Student: How does a nanobody grip a surface that mixes charged side chains, greasy patches and exposed backbone? Each polar group it covers gives up water and needs another partner.

Tutor: That is the problem posed by our target, competence protein ComFB from Actinomycetes. All structures and binding effects here are computed, not measured, and may be mistaken.

Student: The target sequence is: MESADYLKRIDSLENEVASLKDVLLTLVGCVQYSADKPYDAYLCRMFLSNTERVNLTLILGGITTRLKGEKHSAKPKAPLADNASLMAAYDDEPMSVPEAIDLLSQVVGSANAAGVLTAFNQQYQNGLEFG

The starting nanobody is: QVQLVESGGGLVQVGGSLRLSCVVSGSISSLYDIGWYRQAPGKRREMVADINNIGDTAYAGSVKGRFTISRDNAKKTSYLQMNNVKPEDTGVYYCRLFRSNGYWGQGTQVTVSS

Predicted complex (target, then binder):
């Protein structure tokens, strides 16, 4: 009896969360083409946790440094170094655009990879050309 | 605790069709990005298709025009419709969530016979 009450409570909460996320997707539709903060606008529709968002931003930073042919000023340390994709973004070798897209596709999916990289470059004025 | 379970695999004749399903269960919202990968014997696991939470899709060149990825958020399910299958499509098909560490299903075998 008490377990059945908890199951009904959980179902109700999950429905409320789903409704809130539907409202958030509507709001994303209103802001998704922000010229001022295109990366932040892109992130709004991805619904990443704080940790996921930090990791993605660090990956994009490492990728951007390598796309520019520059050297990293700092590299991730533990516990961040446990993320294989993040460590791959901070290799020392220069990176091509196809390699950057391949790495990002593993992290966010191929449907998001080019868009998120473009949005990041635009917001932080990195001056890269992606076609 | 998130689990992905693939189903719908089996034997299909060259030129035939098959639909795979991936059901996501556990403490996760319908706002996830999902992908399908496959692994042929002796080969690396390769991307087949993915779909993000607003319905944008991407396909490997080898399957574009033949396979269609879709999702039903109410059922927490992704589908991979495989049409005009070729012997090269034989392998174990996995679904995956795109989160920092990734979540993978157990896989479902697809075998294309001539």
């Amino acid at each position: 009896m008490e377990s059945a009450d908890y199951l009904k409570r959980i179902d109700s909460l999950e429905n409320e969360v789903a409704s809130l996320k539907d409202v958030l997707l509507t709001l994303v539709g209103c802001v998704q083409y922000s010229a001022d903060k295109p990366y932040d606008a892109y992130l709004c529709r991805m619904f990443l946790s704080n940790t996921e968002r930090v990791n993605l931003t660090l990956i994009l930073g490492g990728i951007t440094t390598r796309l520019k042919g520059e050297k990293h000023s700092a590299k991730p340390k533990a516990p961040l170094a446990d993320n294989a994709s993040l460590m791959a973004a901070y290799d020392d070798e220069p990176m091509s655009v196809p390699e950057a897209i391949d790495l990002l596709s593993q992290v966010v999916g191929s449907a998001n990879a080019a868009g998120v990289l473009t949005a990041f470059n635009q917001q932080y004025q990195n001056g890269l050309e992606f076609g | 605790q998130v689990q992905l379970v693939e189903s719908g695999g089996g034997l299909v004749q060259v030129g035939g069709s098959l639909r795979l399903s991936c059901v996501v269960s556990g403490s996760i919202s319908s706002l996830y990005d999902i992908g399908w990968y496959r692994q042929a014997p002796g080969k690396r696991r390769e991307m087949v298709a993915d779909i993000n939470n607003i319905g944008d899709t991407a396909y490997a060149g080898s399957v574009k025009g033949r396979f269609t990825i879709s999702r039903d958020n109410a059922k927490k399910t992704s589908y991979l419709q495989m049409n005009n299958v070729k012997p090269e499509d034989t392998g174990v098909y996995y679904c995956r969530l795109f989160r920092s560490n990734g979540y993978w299903g157990q896989g479902t075998q697809v075998t294309v016979s001539s």

Numbering runs sequentially along each chain, with no antibody scheme. The first step puts leucine in place of Asp50 in the binder's CDR2. The aspartate lies against the target's Gly109 and Ser110, hydrogen bonding to Ser110 and the backbone of Ser110 and Ala111. In which direction does this push binding?

Tutor: Downward, in the prediction, and no reliable pose emerges. Those target residues sit where a loop enters a helix, whose exposed backbone NH groups probably welcome a carboxylate. Leucine cannot accept hydrogen bonds. The starting design remains the current lead.

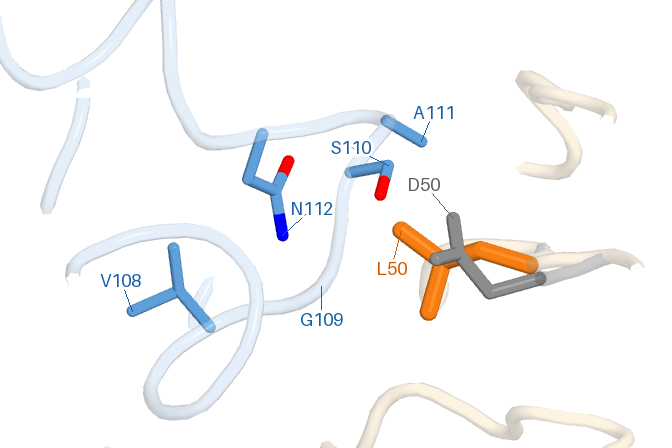
Leucine in place of Asp50, overlaid on the lead's pose near target Gly109, Ser110 and Ala111, with the old side chain gray, the new orange and target residues blue. Only one of the repeated predictions is pictured each time, with dashes for its possible hydrogen bonds; the text follows the consensus of the predictions, so the two can differ.

Student: In CDR1, take glycine in place of Ser29, which has no lasting contact, and methionine in place of Leu31, which rests on the target's Lys21 and Phe47. Does this variant bind less well than the current lead?

Tutor: No, it is predicted to bind about as well. Gly29 grazes the target's Lys21, while Met31 keeps Phe47 and trades Lys21 for Leu25. One greasy contact seems to replace another. Neither mutation is kept.

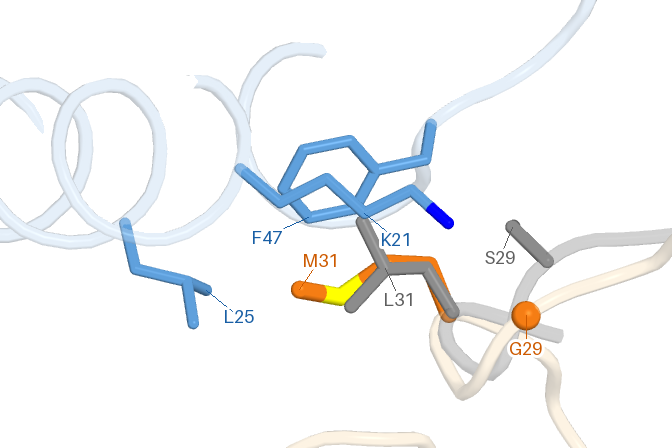
Glycine in place of Ser29 and methionine in place of Leu31, with target Lys21, Leu25 and Phe47.

Student: In CDR2, Asn52 touches the target's Ala111 and hydrogen bonds to its Asn112, while Asn53 bonds to the target's Arg45 backbone. Do tyrosine in place of Asn52 and methionine in place of Asn53 make a better binder?

Tutor: No, a worse one by prediction, with no dependable pose. Bulkier side chains may disrupt those bonds, though either mutation could be responsible. Both are dropped.

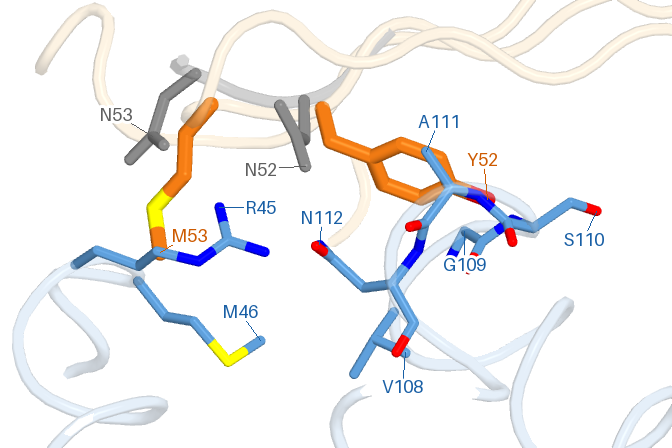
Tyrosine in place of Asn52 and methionine in place of Asn53, overlaid on the lead's pose near target Arg45, Ala111 and Asn112.

Student: Should I expect arginine in place of Asn52 alone, opposite the target's Ala111 and Asn112, to leave binding intact or change it?

Tutor: Expect a change for the worse, again with an uncertain pose. Arginine can hydrogen bond, but is probably too long here, and it brings positive charge near the target's Arg45. Asn52 stays.

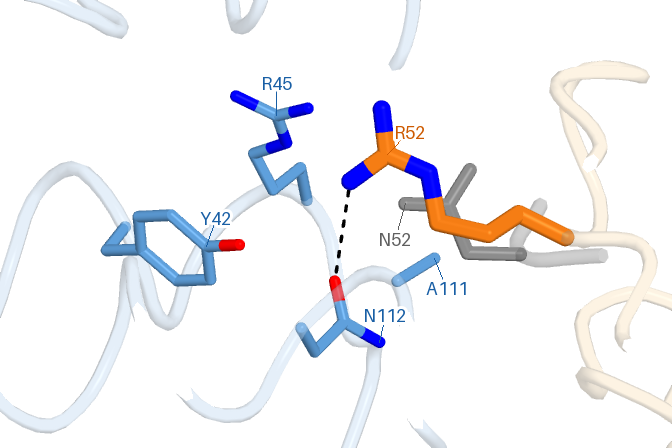
Arginine in place of Asn52, with target Arg45, Ala111 and Asn112.

Student: Next come glutamate in place of Asp56, which only brushes the target's Arg45 and Ala111, and aspartate in place of Ser100 in CDR3, whose backbone bonds to the target's Glu52. Which way does binding move?

Tutor: Upward, as modelled, making this the current lead. Glu56 forms a salt bridge with the target's Arg45, plausibly thanks to its extra methylene. Asp100 keeps the backbone bond but sets a negative charge beside the target's Glu52. The bridge is the likelier benefit, although this step cannot separate the two.

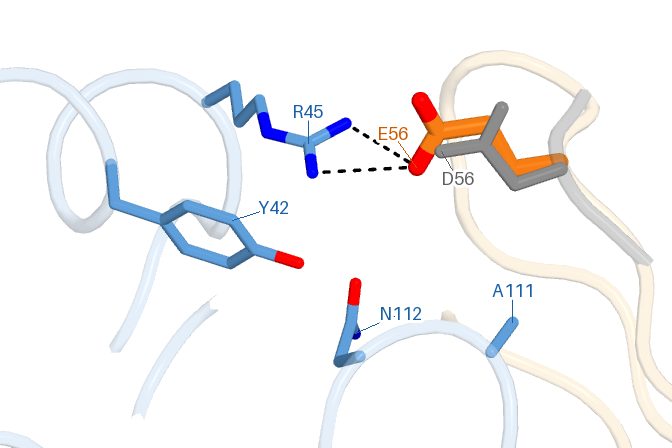
Glutamate in place of Asp56, with target Tyr42, Arg45 and Ala111.

Student: With threonine in place of Asn53, which bonds to the target's Arg45 backbone, does the nanobody bind less well?

Tutor: No, it is predicted to bind better and becomes the current lead. Thr53 keeps that bond, and its branched side chain lies against the target's Phe47. It may help by combining a hydroxyl with a little nonpolar surface.

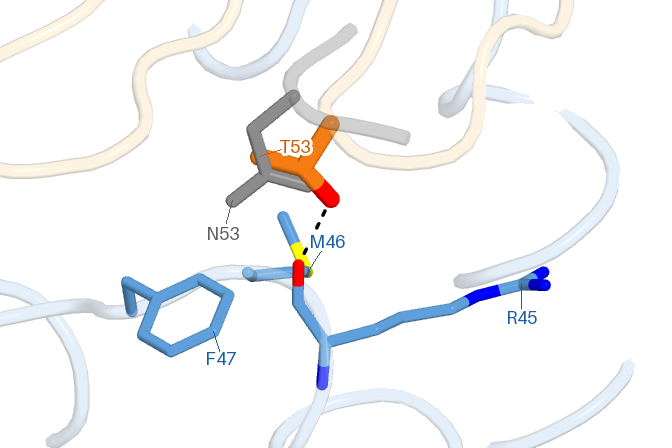
Threonine in place of Asn53, with target Arg45, Met46 and Phe47.

Student: Does phenylalanine in place of Tyr32, a CDR1 residue without a persistent target contact, improve the binder?

Tutor: No, computed binding is much the same. Phe32 makes no consistent contact either, so the missing hydroxyl presumably matters little to the interface. Tyr32 stays.

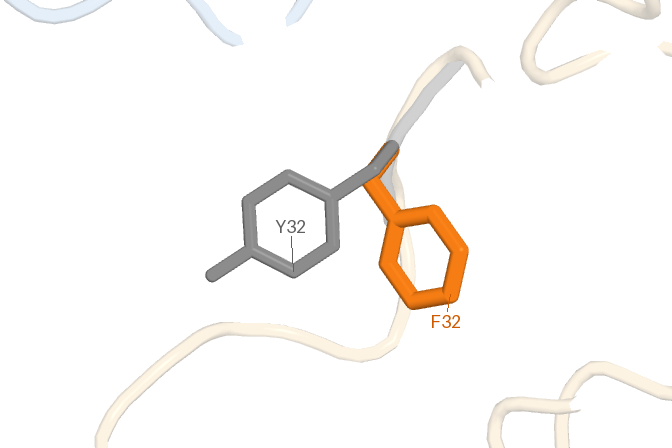
Phenylalanine in place of Tyr32, with no target residue near enough to draw.

Student: Now leucine in place of Asn52, the partner of the target's Ala111 and Asn112, together with tyrosine in place of Ile54, which leans on the target's Arg45. Is binding left intact?

Tutor: It is predicted to change greatly for the worse, with no trustworthy pose, so both are discarded. Leucine is near asparagine in size but cannot bond to the target's Asn112, suggesting that polarity matters too. Tyr54's bulk could also be responsible.

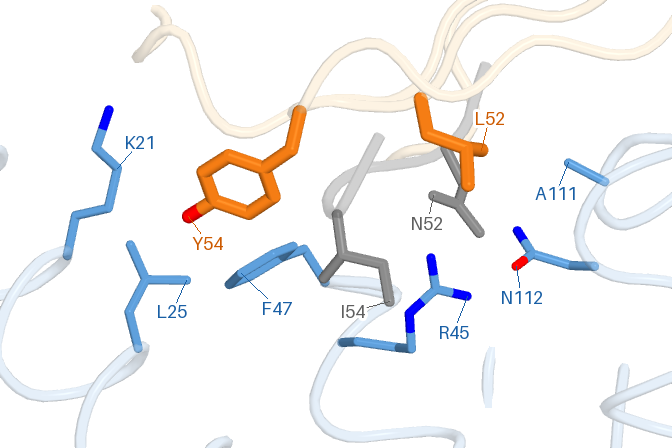
Leucine in place of Asn52 and tyrosine in place of Ile54, with target Arg45, Phe47, Ala111 and Asn112.

Student: Asp33 in CDR1 also hydrogen bonds to the target's Asn112. Where does serine in place of Asp33 push binding?

Tutor: Upward, the predictions say, and this becomes the current lead. Ser33 keeps the bond, and the binder's Arg99 gains one to the target's Phe47 backbone. A small neutral hydroxyl may do the same job without the cost of stripping water from a charge.

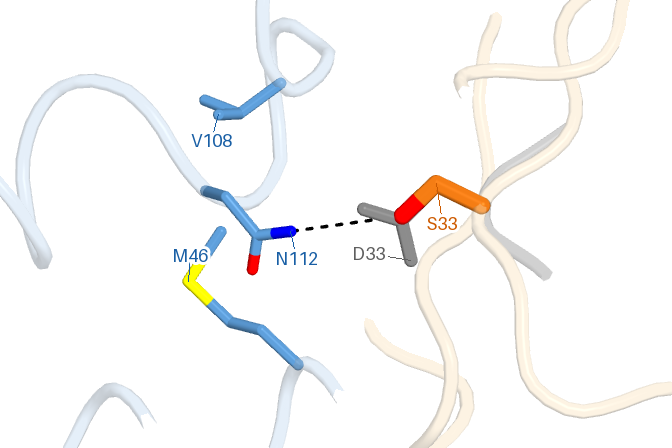
Serine in place of Asp33, with target Met46, Val108 and Asn112.

Student: Consider glutamine in place of Leu31, beside the target's Lys21 and Phe47, plus leucine in place of Ser33, which bonds to its Asn112. Does this variant bind less well?

Tutor: Yes, less well in the model, so neither is kept. Gln31 touches the same residues, but Leu33 rests on the target's Val108 and loses the Asn112 bond. The binder's Asp50 also loses a bond to the target's Ser110. Leucine may disturb that polar cluster, though glutamine could contribute.

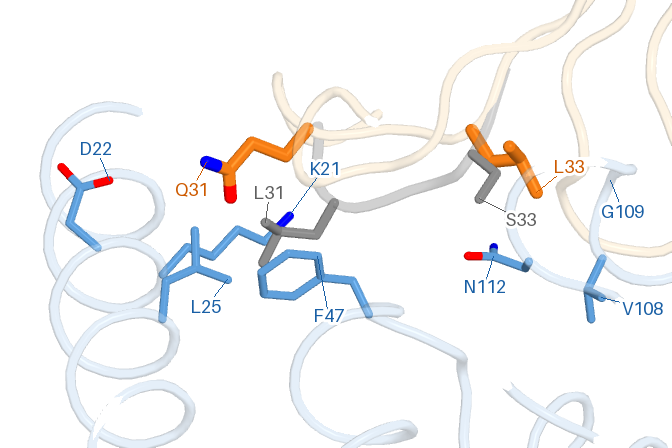
Glutamine in place of Leu31 and leucine in place of Ser33, with target Lys21, Phe47, Val108 and Asn112.

Student: Does methionine in place of Glu56, the salt bridge partner of the target's Arg45, make a better binder?

Tutor: No, a far worse one by prediction. Met56 merely skims the target's Ala111, and the bridge is gone. Methionine has similar reach but no charge, so length alone seems insufficient. Glu56 stays.

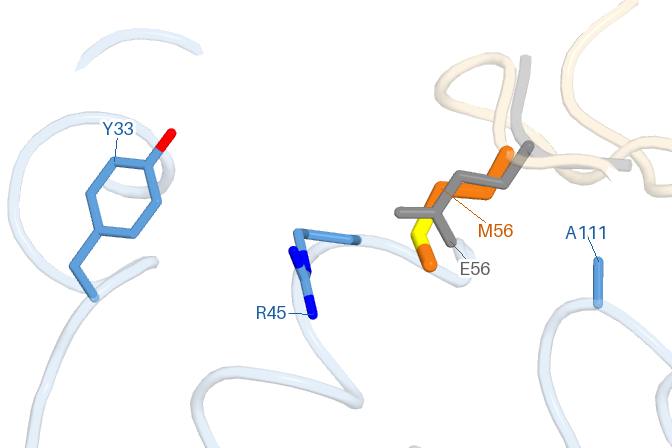
Methionine in place of Glu56, with target Tyr33, Arg45 and Ala111.

Student: Should isoleucine in place of Leu31, against the target's Lys21 and Phe47, preserve binding or alter it?

Tutor: It should leave predicted binding about intact. Ile31 touches the same pair, although the binder's Ser33 loses its bond to the target's Asn112 and Thr53 loses touch with Phe47. The contacts don't explain why those losses cost so little. Leu31 is retained.

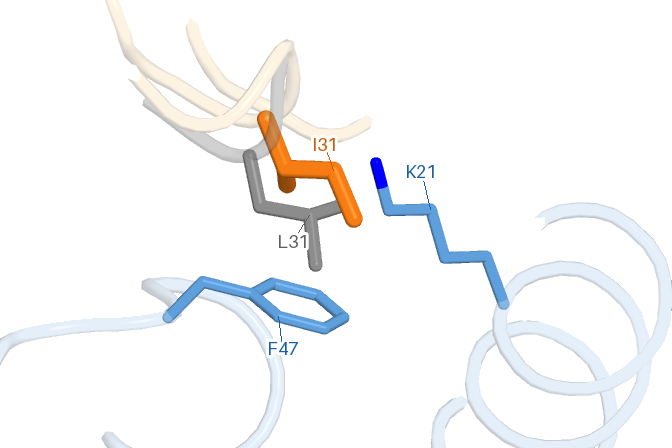
Isoleucine in place of Leu31, with target Lys21 and Phe47.

Student: Take alanine in place of Ser33, which bonds to the target's Asn112, and serine in place of Arg96 in CDR3, which bonds to the target's Gln106 backbone. Which way does binding go?

Tutor: Sharply downward, as computed, and both are dropped. Ala33 hardly reaches the target's Val108, and Ser96 holds no stable contact. Losing both hydrogen bonds probably explains it, but their shares are unknown.

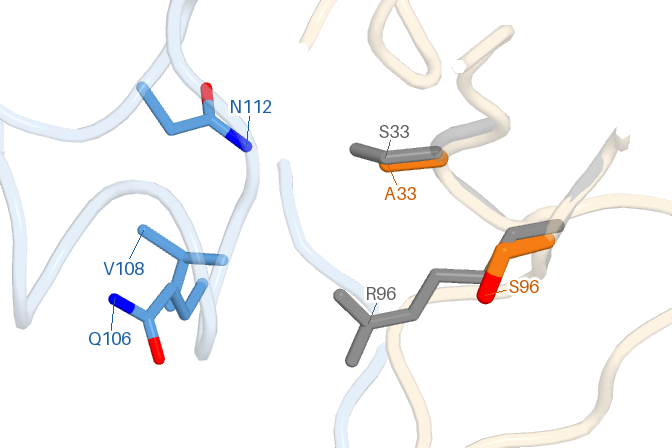
Alanine in place of Ser33 and serine in place of Arg96, with target Gln106, Val108 and Asn112.

Student: What about tryptophan in place of Leu31, on the target's Lys21 and Phe47, with methionine in place of Asp50, which bonds to its Ser110 and Ala111? Does that bind less well?

Tutor: Yes, far less well in the prediction, and the pose is unresolved. Methionine cannot reproduce the carboxylate's bonds, echoing leucine there, but tryptophan may also crowd its patch. The current lead stands.

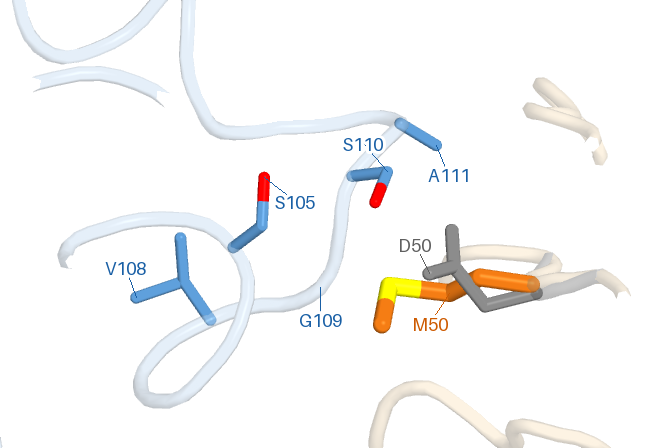
Methionine in place of Asp50, overlaid on the lead's pose near target Gly109, Ser110 and Ala111.

Student: Asp100 bonds through its backbone to the target's Glu52, with their like charges close together. Does glycine in place of Asp100 give a better binder?

Tutor: No, modelled binding is essentially no different. Gly100 keeps the backbone bond and removes the charge pairing. This side chain seems to matter little, which points to Glu56 for the earlier joint gain. Asp100 stays.

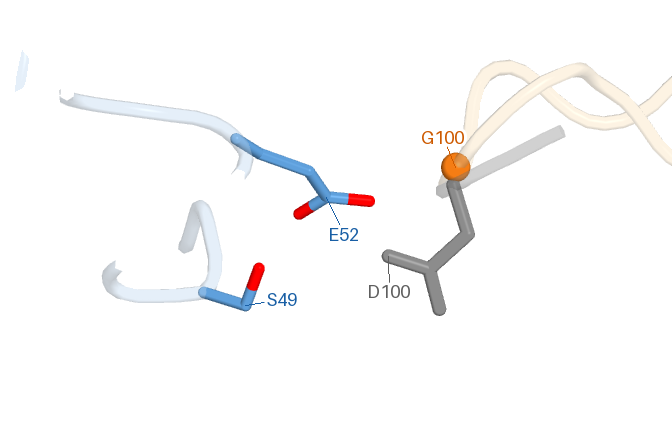
Glycine in place of Asp100, with target Ser49 and Glu52.

Student: Should I expect threonine in place of Asp50, the partner of the target's Ser110 and Ala111 backbone, to leave binding intact?

Tutor: Expect a large change for the worse, with no convincing pose. A short, neutral hydroxyl apparently cannot replace two charged oxygens, so polarity alone seems inadequate. Asp50 stays.

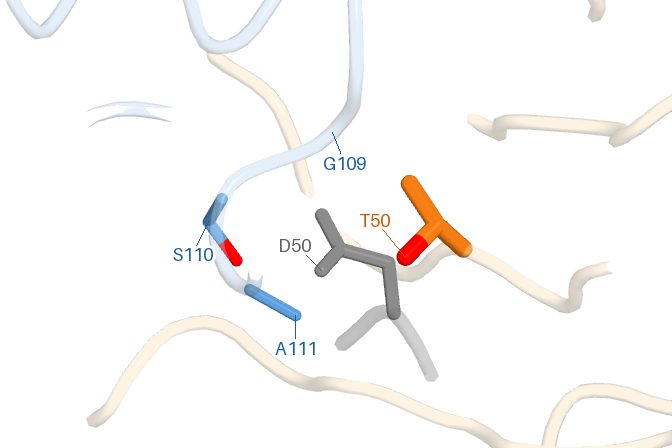
Threonine in place of Asp50, with target Gly109, Ser110 and Ala111.

Student: And glutamate in place of Asp50, at that same helix opening, pushes binding in which direction?

Tutor: Downward, by prediction, so it is not adopted. Glu50 keeps its contacts with the target's Gly109 and Ser110 but loses the Ala111 backbone bond. The binder's Ser33 and Asn52 lose, respectively, a bond and close packing with the target's Asn112, and Ala58 parts from Ala111. The extra length probably displaces these neighbors.

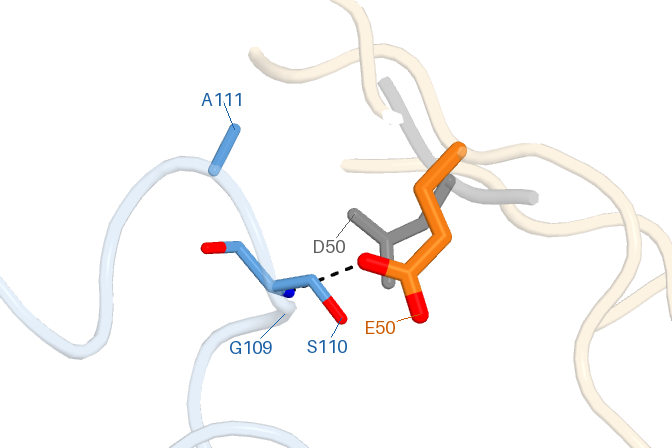
Glutamate in place of Asp50, with target Gly109, Ser110 and Ala111.

Student: Which design comes out best overall?

Tutor: The one carrying Ser33, Thr53, Glu56 and Asp100. It is predicted to bind far better than the start, with a confidently modelled interface.

Its sequence is: QVQLVESGGGLVQVGGSLRLSCVVSGSISSLYSIGWYRQAPGKRREMVADINTIGETAYAGSVKGRFTISRDNAKKTSYLQMNNVKPEDTGVYYCRLFRDNGYWGQGTQVTVSS

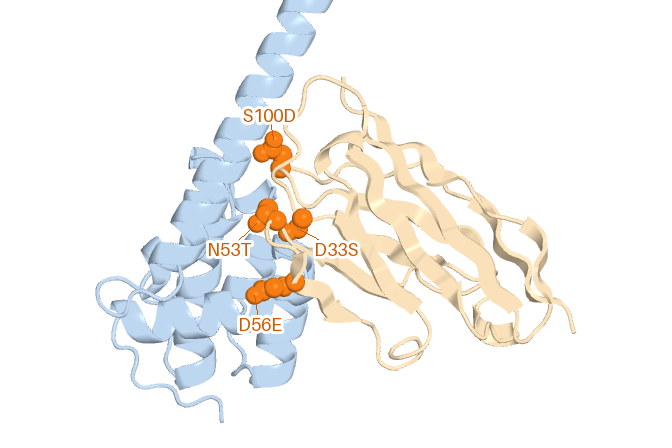
The final complex, with the target pale blue, the binder pale orange and side chains that differ from the start as orange spheres.

Student: So what does this target want from a binder?

Tutor: The predictions favor aspartate at binder position 50, its charge and length matched to the backbone at the target's Ser110 and Ala111. Beside it, they favor small polar partners for the target's Asn112, namely Ser33 and Asn52. The target's Arg45 suits Glu56 at its charged tip and Thr53 at its backbone, with Ile54 alongside.

Leucine, isoleucine or methionine at binder position 31 can cover the target's Phe47. In CDR3, Arg96 bonds to the target's Gln106 backbone, Phe98 covers its Val108 and Gly109, and Arg99 pairs with its Glu52, though none is tested alone. Binder positions 29, 32 and 100 look tolerant. The predictions argue against replacing Asp50, removing the charge at 56, or putting bulky or greasy side chains at 33 and 52.